# Design review: nanobody variants against a bacterial four helix bundle protein

Target, a four helix bundle protein from bacteria: MEYSKLEVWIEARKLVNLLYDSSKLFPKEELFGLTNQMRRAAISIPSNIAEGCGRQTSKDTIHFLHISRGSLYELETQFYLALDQKYIDENTFNIVLAQIQTCKKLLNGFINYYKKLI

Starting nanobody, numbered sequentially along the chain: EVQLLESGGGEVQPGGSLRLSCAASGFTLRGTLMSWYRQAPGKQREWVSYITQSGSINYAESVKGRFTISRDNAKNTLYLQMSSLRAEDTAVYYCAKPEWYLDSSGTPYPTTVWGQGTLVTVKP

Predicted structure:
Amino acid sequence: MEYSKLEVWIEARKLVNLLYDSSKLFPKEELFGLTNQMRRAAISIPSNIAEGCGRQTSKDTIHFLHISRGSLYELETQFYLALDQKYIDENTFNIVLAQIQTCKKLLNGFINYYKKLI
Amino acid sequence: EVQLLESGGGEVQPGGSLRLSCAASGFTLRGTLMSWYRQAPGKQREWVSYITQSGSINYAESVKGRFTISRDNAKNTLYLQMSSLRAEDTAVYYCAKPEWYLDSSGTPYPTTVWGQGTLVTVKP
């Protein structure tokens, strides 16, 4: 399956772009702290979707999709922490949160698709 | 000083088109997330579209396929091309961006910069 045409992968790429934009203005002392952790979690989401698509069995594919979902939850948590620290304005936070929710729905649907193939 | 100035609103027939502009001064459009919002009479302000510094774009479901956000970095101007307009699109349209200001102690805090808005009226 061509992963670059998957809606879940495309929307995950958009989330990475939003995360980099929204974290650009975080305090410099976070560059190697929260900012780095959030960016790593964000990149992991589409990366593990693509890797799962490269696997031979549905079980292996599901494994990587679960890693992707874990990174999505990690990022969501860290984004609430950023809001608590007042690193991001409420309007931008809501934009990113909506994209996170979109990615959750699409990723859960993609996982369920592969579970049906087992 | 960071300022946003919307223009291009007006009256239009259903199914018609308008292009809104948002002229930016005091910052470079390419370097920030830019958004369009709208507020219908008596309603809460709602998000319409955004474009990131890297050019990633998204739209509210109600306008997807009918509205197009773009920017001209040379003119430092954000655009919203609206087509297939409907009565429910009648609203004051605002562009917006995140910004950092300093409080009285010199501590940065995040806020949203809004333009003054431009009225779009879709006639029955």
């Amino acid at each position: 399956m061509e992963y670059s045409k998957l809606e879940v992968w495309i929307e995950a790429r958009k989330l990475v772009n939003l995360l980099y934009d929204s974290s650009k203005l975080f305090p410099k002392e976070e560059l190697f702290g929260l900012t780095n952790q959030m960016r790593r979690a964000a990149i992991s989401i589409p990366s593990n979707i693509a890797e799962g698509c490269g696997r031979q069995t549905s079980k292996d594919t599901i494994h990587f999709l679960h890693i992707s979902r874990g990174s999505l939850y990690e990022l969501e948590t860290q984004f609430y922490l950023a809001l608590d620290q007042k690193y991001i304005d409420e309007n931008t936070f809501n934009i990113v949160l909506a994209q996170i929710q979109t990615c959750k729905k699409l990723l859960n649907g993609f996982i369920n698709y592969y579970k049906k193939l087992i | 000083e960071v300022q946003l100035l919307e223009s291009g609103g007006g009256e239009v027939q259903p199914g018609g088109s308008l292009r809104l502009s948002c002229a930016a001064s005091g910052f470079t459009l390419r370097g920030t997330l830019m958004s369009w919002y709208r507020q219908a009479p008596g309603k809460q302000r709602e998000w319409v579209s955004y474009i990131t510094q890297s050019g990633s774009i998204n739209y509210a479901e109600s306008v997807k396929g009918r509205f197009t956000i773009s920017r001209d970095n040379a003119k430092n101007t954000l655009y919203l091309q609206m087509s297939s307009l409907r009565a429910e699109d009648t609203a004051v349209y605002y562009c917006a961006k995140p910004e950092w200001y300093l409080d009285s102690s010199g501590t940065p805090y995040p806020t949203t910069v809004w333009g003054q808005g431009t009225l779009v009226t879709v006639k029955p």

All structures and effects on binding described here are computed predictions, not measurements.

## 1. P110K

The CDR3 mutation P110K gives much lower predicted affinity than the starting sequence. Binder P110 rests against target loop residues K86, I88 and D89, whereas the lysine variant cannot be placed reliably on the target. Lysine may fit this loop poorly, though there are no dependable new contacts to confirm it. Proline stays.

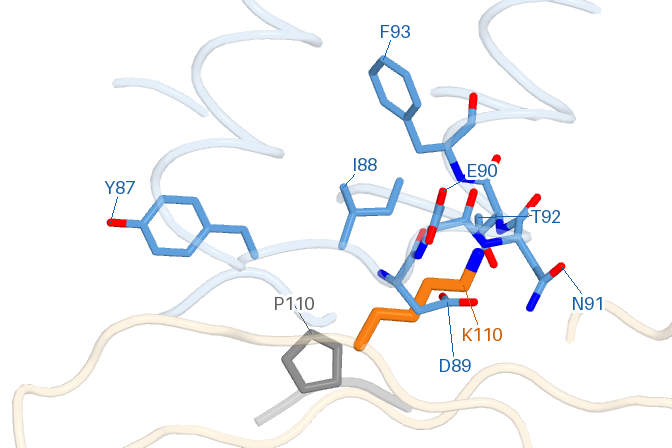
P110K laid onto the earlier design's pose near target I88 and D89, with the old side chain gray, the new one orange and target residues blue. Each close-up shows one of several predicted models, with close polar atoms joined by dashes; some don't hold up in repeat predictions, and the text doesn't count them.

## 2. T32N

With T32N in CDR1, predicted affinity is higher. Neither threonine nor asparagine makes a lasting contact with the target, and elsewhere binder T52 loses its hydrogen bond to target D21. The contacts do not explain the gain. T32N becomes part of the parent sequence, the best so far and the basis for the next mutation.

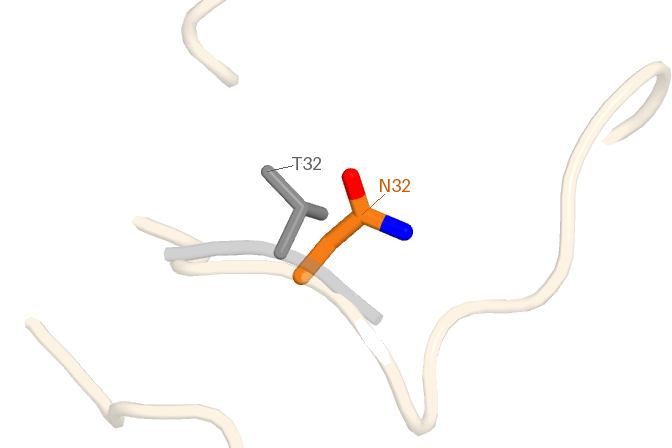
T32N, with no target residue close enough to be drawn.

## 3. N58I

N58I in CDR2 lowers predicted affinity sharply. In the parent sequence, N58 hydrogen-bonds to Q99 on a target helix, and with isoleucine the binding mode becomes uncertain. Isoleucine can neither donate nor accept a side-chain hydrogen bond, which suggests that this site needs a polar partner. N58 is kept.

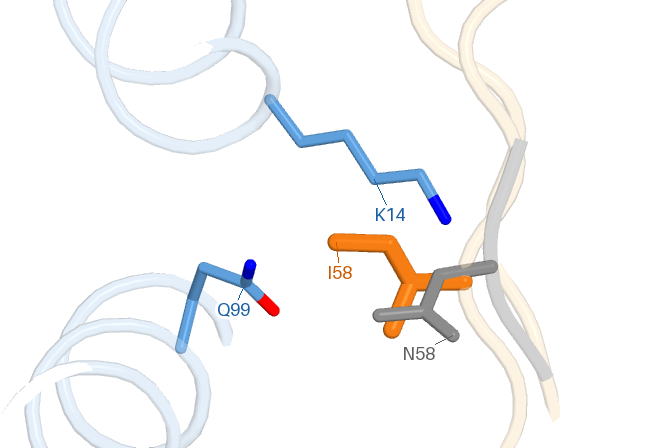
N58I with target K14 and Q99.

## 4. T112V

This step makes T112V in CDR3, and predicted affinity is much lower. Binder T112 hydrogen-bonds to target D89 and N91, while the variant has no well-defined position on the target. Valine is nearly the same shape as threonine but has a methyl in place of the hydroxyl, so the missing hydrogen bonds are the likely cause. The mutation is dropped.

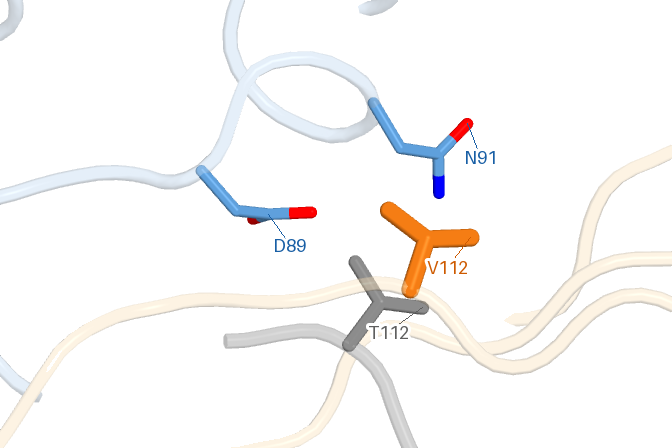
T112V with target D89 and N91.

## 5. Q53N

Q53N in CDR2 leaves predicted affinity about the same. Binder Q53 lies against target D21 and hydrogen-bonds to it and to target K24. The shorter asparagine retains only a backbone hydrogen bond to D21. Glutamine's side-chain contacts therefore seem to bring little net benefit. The parent sequence is unchanged.

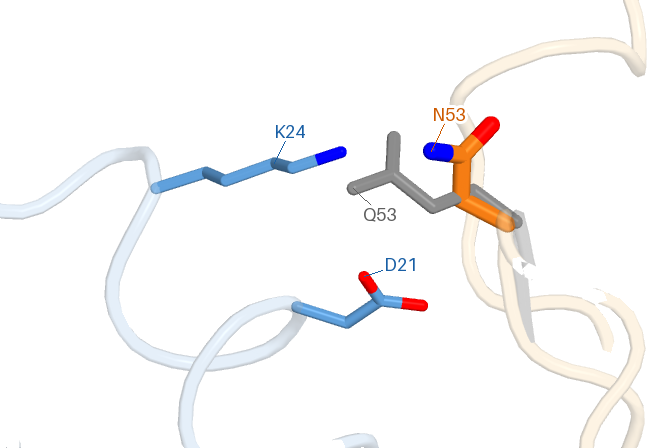
Q53N with target D21 and K24.

## 6. Q53S

At the same position, Q53S gives much higher predicted affinity. Serine loses glutamine's packing against target D21 but preserves the backbone bond to it, along with the other hydrogen bonds to target D21 and K24. Binder L33 now also meets D21.

A small hydroxyl side chain may satisfy these charged residues with less flexibility to give up, while letting CDR1 settle closer. Shortening alone seems insufficient, since asparagine brings no gain. Q53S is carried forward.

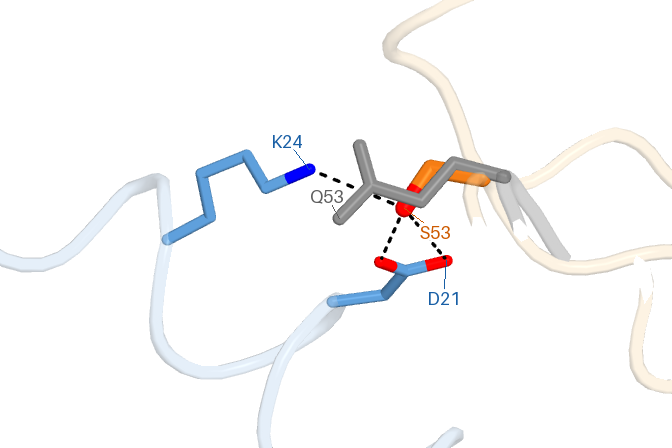
Q53S with target D21 and K24.

## 7. P98E

After P98E in CDR3, predicted affinity is far lower. Binder P98 sits against target L25, and the glutamate variant yields no trustworthy complex. A charge beside this leucine may be unfavorable, and losing proline may also loosen the base of CDR3. P98 remains.

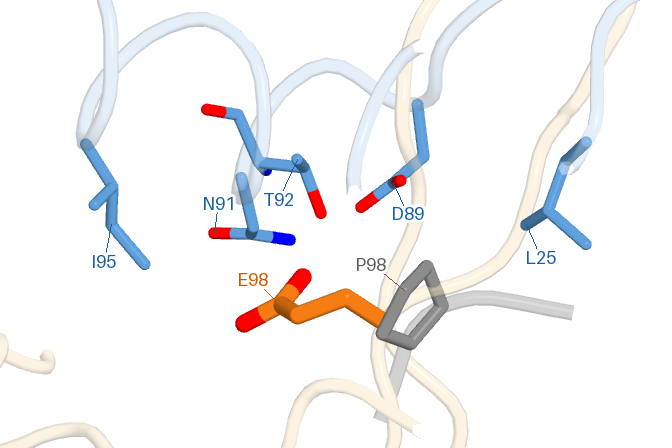
P98E laid onto the earlier design's pose, near target L25, D89 and T92.

## 8. G31E, P98S and T112R

Combining G31E in CDR1 with P98S and T112R in CDR3 makes predicted affinity much lower. In the parent sequence, the G31 backbone hydrogen-bonds to target K24, P98 contacts target L25, and T112 bonds to target D89 and N91. The variant's placement is too uncertain to assign contacts. Losing the T112 hydroxyl could be enough, given step 4, but the effects cannot be separated. None of the three is kept.

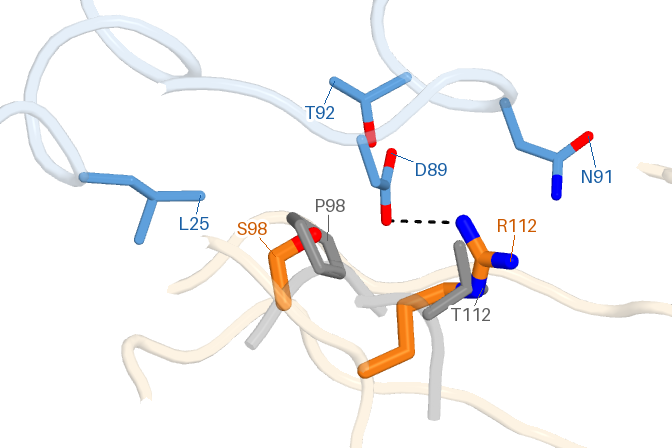
T112R and P98S with target L25, D89, N91 and T92.

## 9. E99V

The CDR3 mutation E99V has essentially no effect on predicted affinity. Glutamate and valine both only graze target L25, so the position appears too peripheral for its charge to matter much. The parent sequence retains E99.

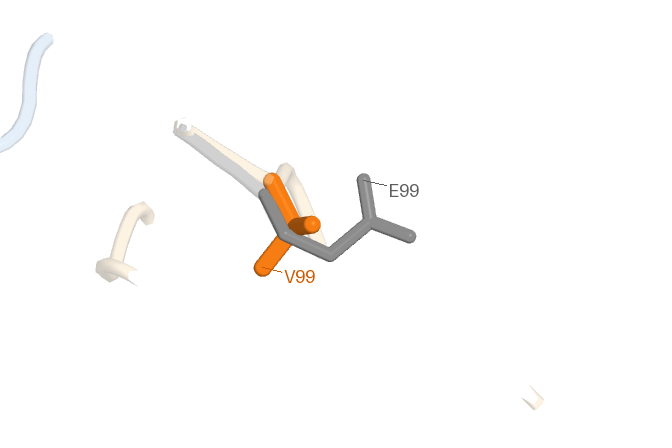
E99V, with no target residue near enough to be shown.

## 10. Y50Q, I57A and P110K

Y50Q and I57A in CDR2, together with P110K in CDR3, give far lower predicted affinity. Binder Y50 covers the hydrophobic target residues L18 and I95, I57 brushes target K14, and P110 lies along the target loop from K86 to D89. No reliable arrangement emerges for the variant. Removing the aromatic ring plausibly costs packing, but P110K is damaging alone in step 1, so the role of the other two is unresolved. All three are set aside.

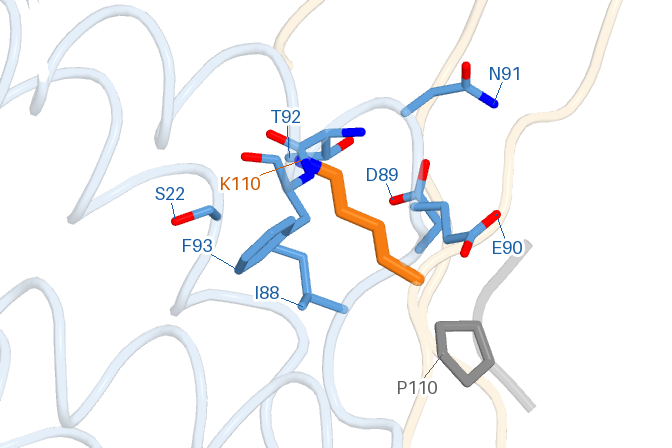
P110K laid onto the earlier design's pose, near target I88, D89 and N91.

## 11. S35W

With S35W in CDR1, predicted affinity is about level with the parent sequence. Serine scarcely reaches target I95, while tryptophan presses against target N91, T92 and I95. Binder Y37 gains contact with target I95 and T112 adds a backbone hydrogen bond to target D89, but binder T52 loses contact with target L18. The gains may be offset by that loss or by the cost of fitting a bulky ring. S35 stays.

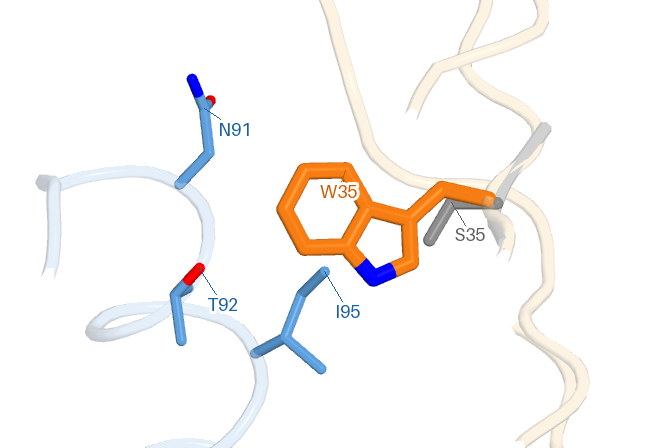
S35W with target N91, T92 and I95.

## 12. S56N

S56N in CDR2 results in lower predicted affinity. Both side chains lean on target N17. Farther away, binder Y37 picks up a contact with target N91 and binder W100 loses one with target Y87. The larger residue may shift the binder a little, but these contacts give no clear cause for the decline. Serine is retained.

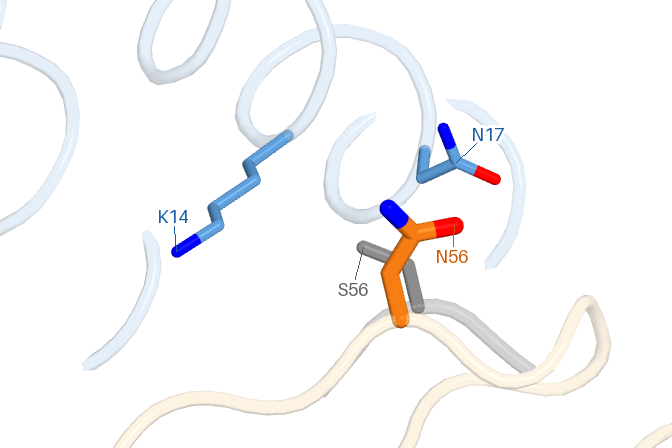
S56N with target K14 and N17.

## 13. W100V

W100V in CDR3 results in higher predicted affinity. Tryptophan contacts target L25, P27 and Y87 and hydrogen-bonds to the L25 backbone, whereas valine keeps only the packing against L25. The lost contacts do not account for a gain. One possibility is that a compact hydrophobic side chain serves L25 well enough and is easier for CDR3 to accommodate. W100V joins the parent sequence.

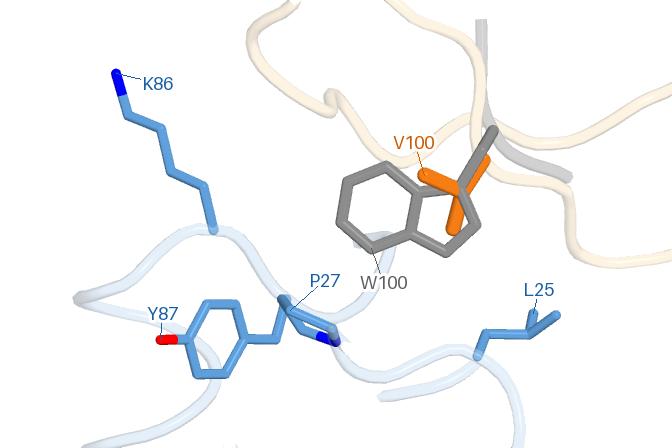
W100V with target L25, P27, K86 and Y87.

## 14. G31Y, P98N and P110R

This step combines G31Y in CDR1 with P98N and P110R in CDR3, and predicted affinity is much lower. The backbone hydrogen bond from binder G31 to target K24 gives way to a marginal tyrosine contact. Binder N98 still meets target L25 and adds a hydrogen bond to target T92.

Binder R110 keeps proline's contacts with target Y87 and I88, trades K86 and D89 for L25 and P27, and hydrogen-bonds to the L25 backbone. Losing the K24 bond or proline's rigidity may outweigh the new interactions, but no single mutation can be blamed. The set is not adopted.

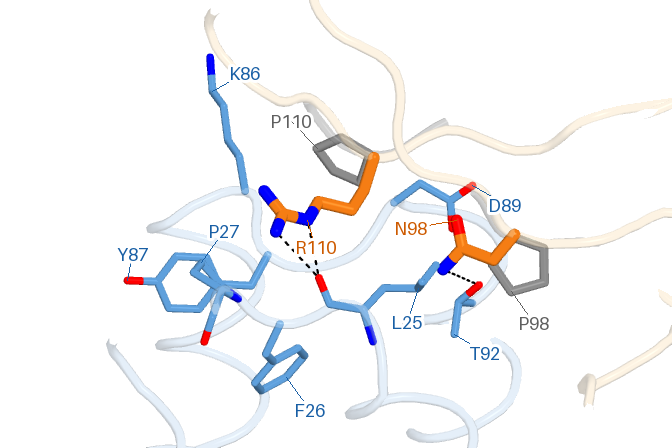
P110R and P98N with target L25, P27, Y87 and T92.

## 15. I57T

For I57T in CDR2, predicted affinity is essentially unchanged. Either residue makes only glancing contact with target K14, consistent with a position that contributes little directly. I57 is kept.

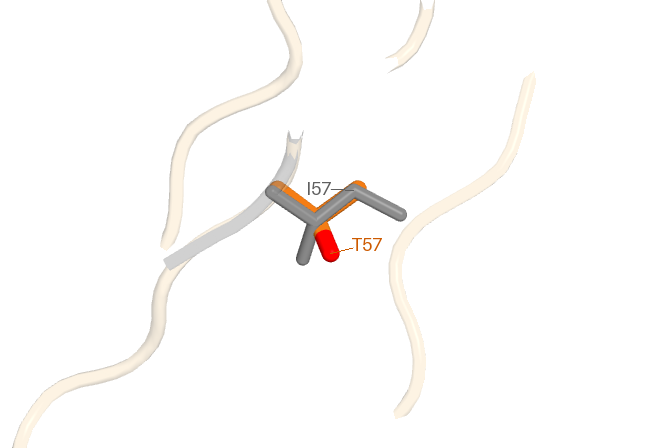
I57T, with no target residue close enough to appear.

## 16. R30G, L102T and P110R

R30G in CDR1, with L102T and P110R in CDR3, gives higher predicted affinity. Binder positions 30 and 102 have no persistent target contact before or after. R110 preserves proline's contacts with target Y87, I88 and D89, gives up K86, reaches P27 and hydrogen-bonds to the backbone of target L25.

Arginine's long chain and hydrogen-bonding tip may suit it to bridging the two target loops, although indirect effects of the other mutations could also explain the gain. Unlike in step 14, G31 and P98 are intact and R110 still contacts target D89. All three mutations are kept.

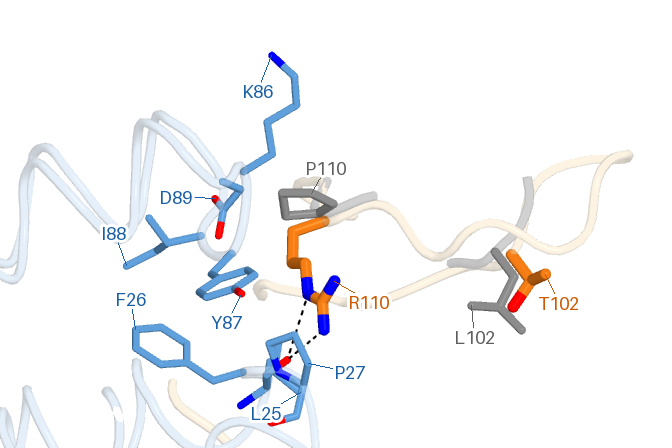
P110R and L102T with target L25, P27, Y87, I88 and D89.

## The resulting design

The best design comes from step 16 and carries R30G, T32N, Q53S, W100V, L102T and P110R. Its predicted affinity is much higher than that of the starting nanobody, and its interface is modelled with confidence.

Final sequence: EVQLLESGGGEVQPGGSLRLSCAASGFTLGGNLMSWYRQAPGKQREWVSYITSSGSINYAESVKGRFTISRDNAKNTLYLQMSSLRAEDTAVYYCAKPEVYTDSSGTPYRTTVWGQGTLVTVKP

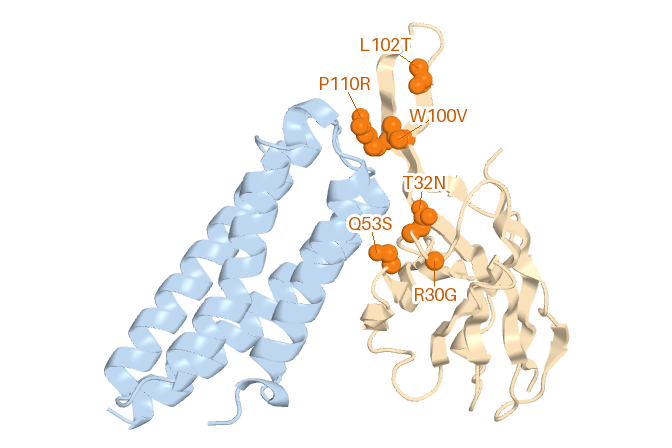
The whole final complex, with the target pale blue, the binder pale orange and side chains that differ from the start as orange spheres.

## What this target wants from a binder

The predictions favor short polar side chains facing the target's polar residues: binder S53 at target D21 and K24, N58 at target Q99, and T112 at target D89 and N91. Single mutations support each choice. Binder S54 and S56 meet target N17, and serine is preferred to asparagine at 56.

In the modelled complex, binder L33, W47, Y50 and T52 cover the hydrophobic target residues L18 and I95, and W114 rests against target N91, though none is tested alone. Target L25 appears to prefer compact nonpolar partners, binder P98 and V100. Binder G31 offers its backbone to target K24. At binder position 110, proline fits the target loop around I88, and arginine is favored only in the combination with R30G and L102T.

The predictions argue against nonpolar replacements at binder positions 58 and 112, lysine at 110, and replacing P98, since every variant lacking it fares much worse. Extra bulk does not reliably raise predicted affinity: tryptophan makes more contacts at both 35 and 100, yet only matches serine at the first and trails valine at the second.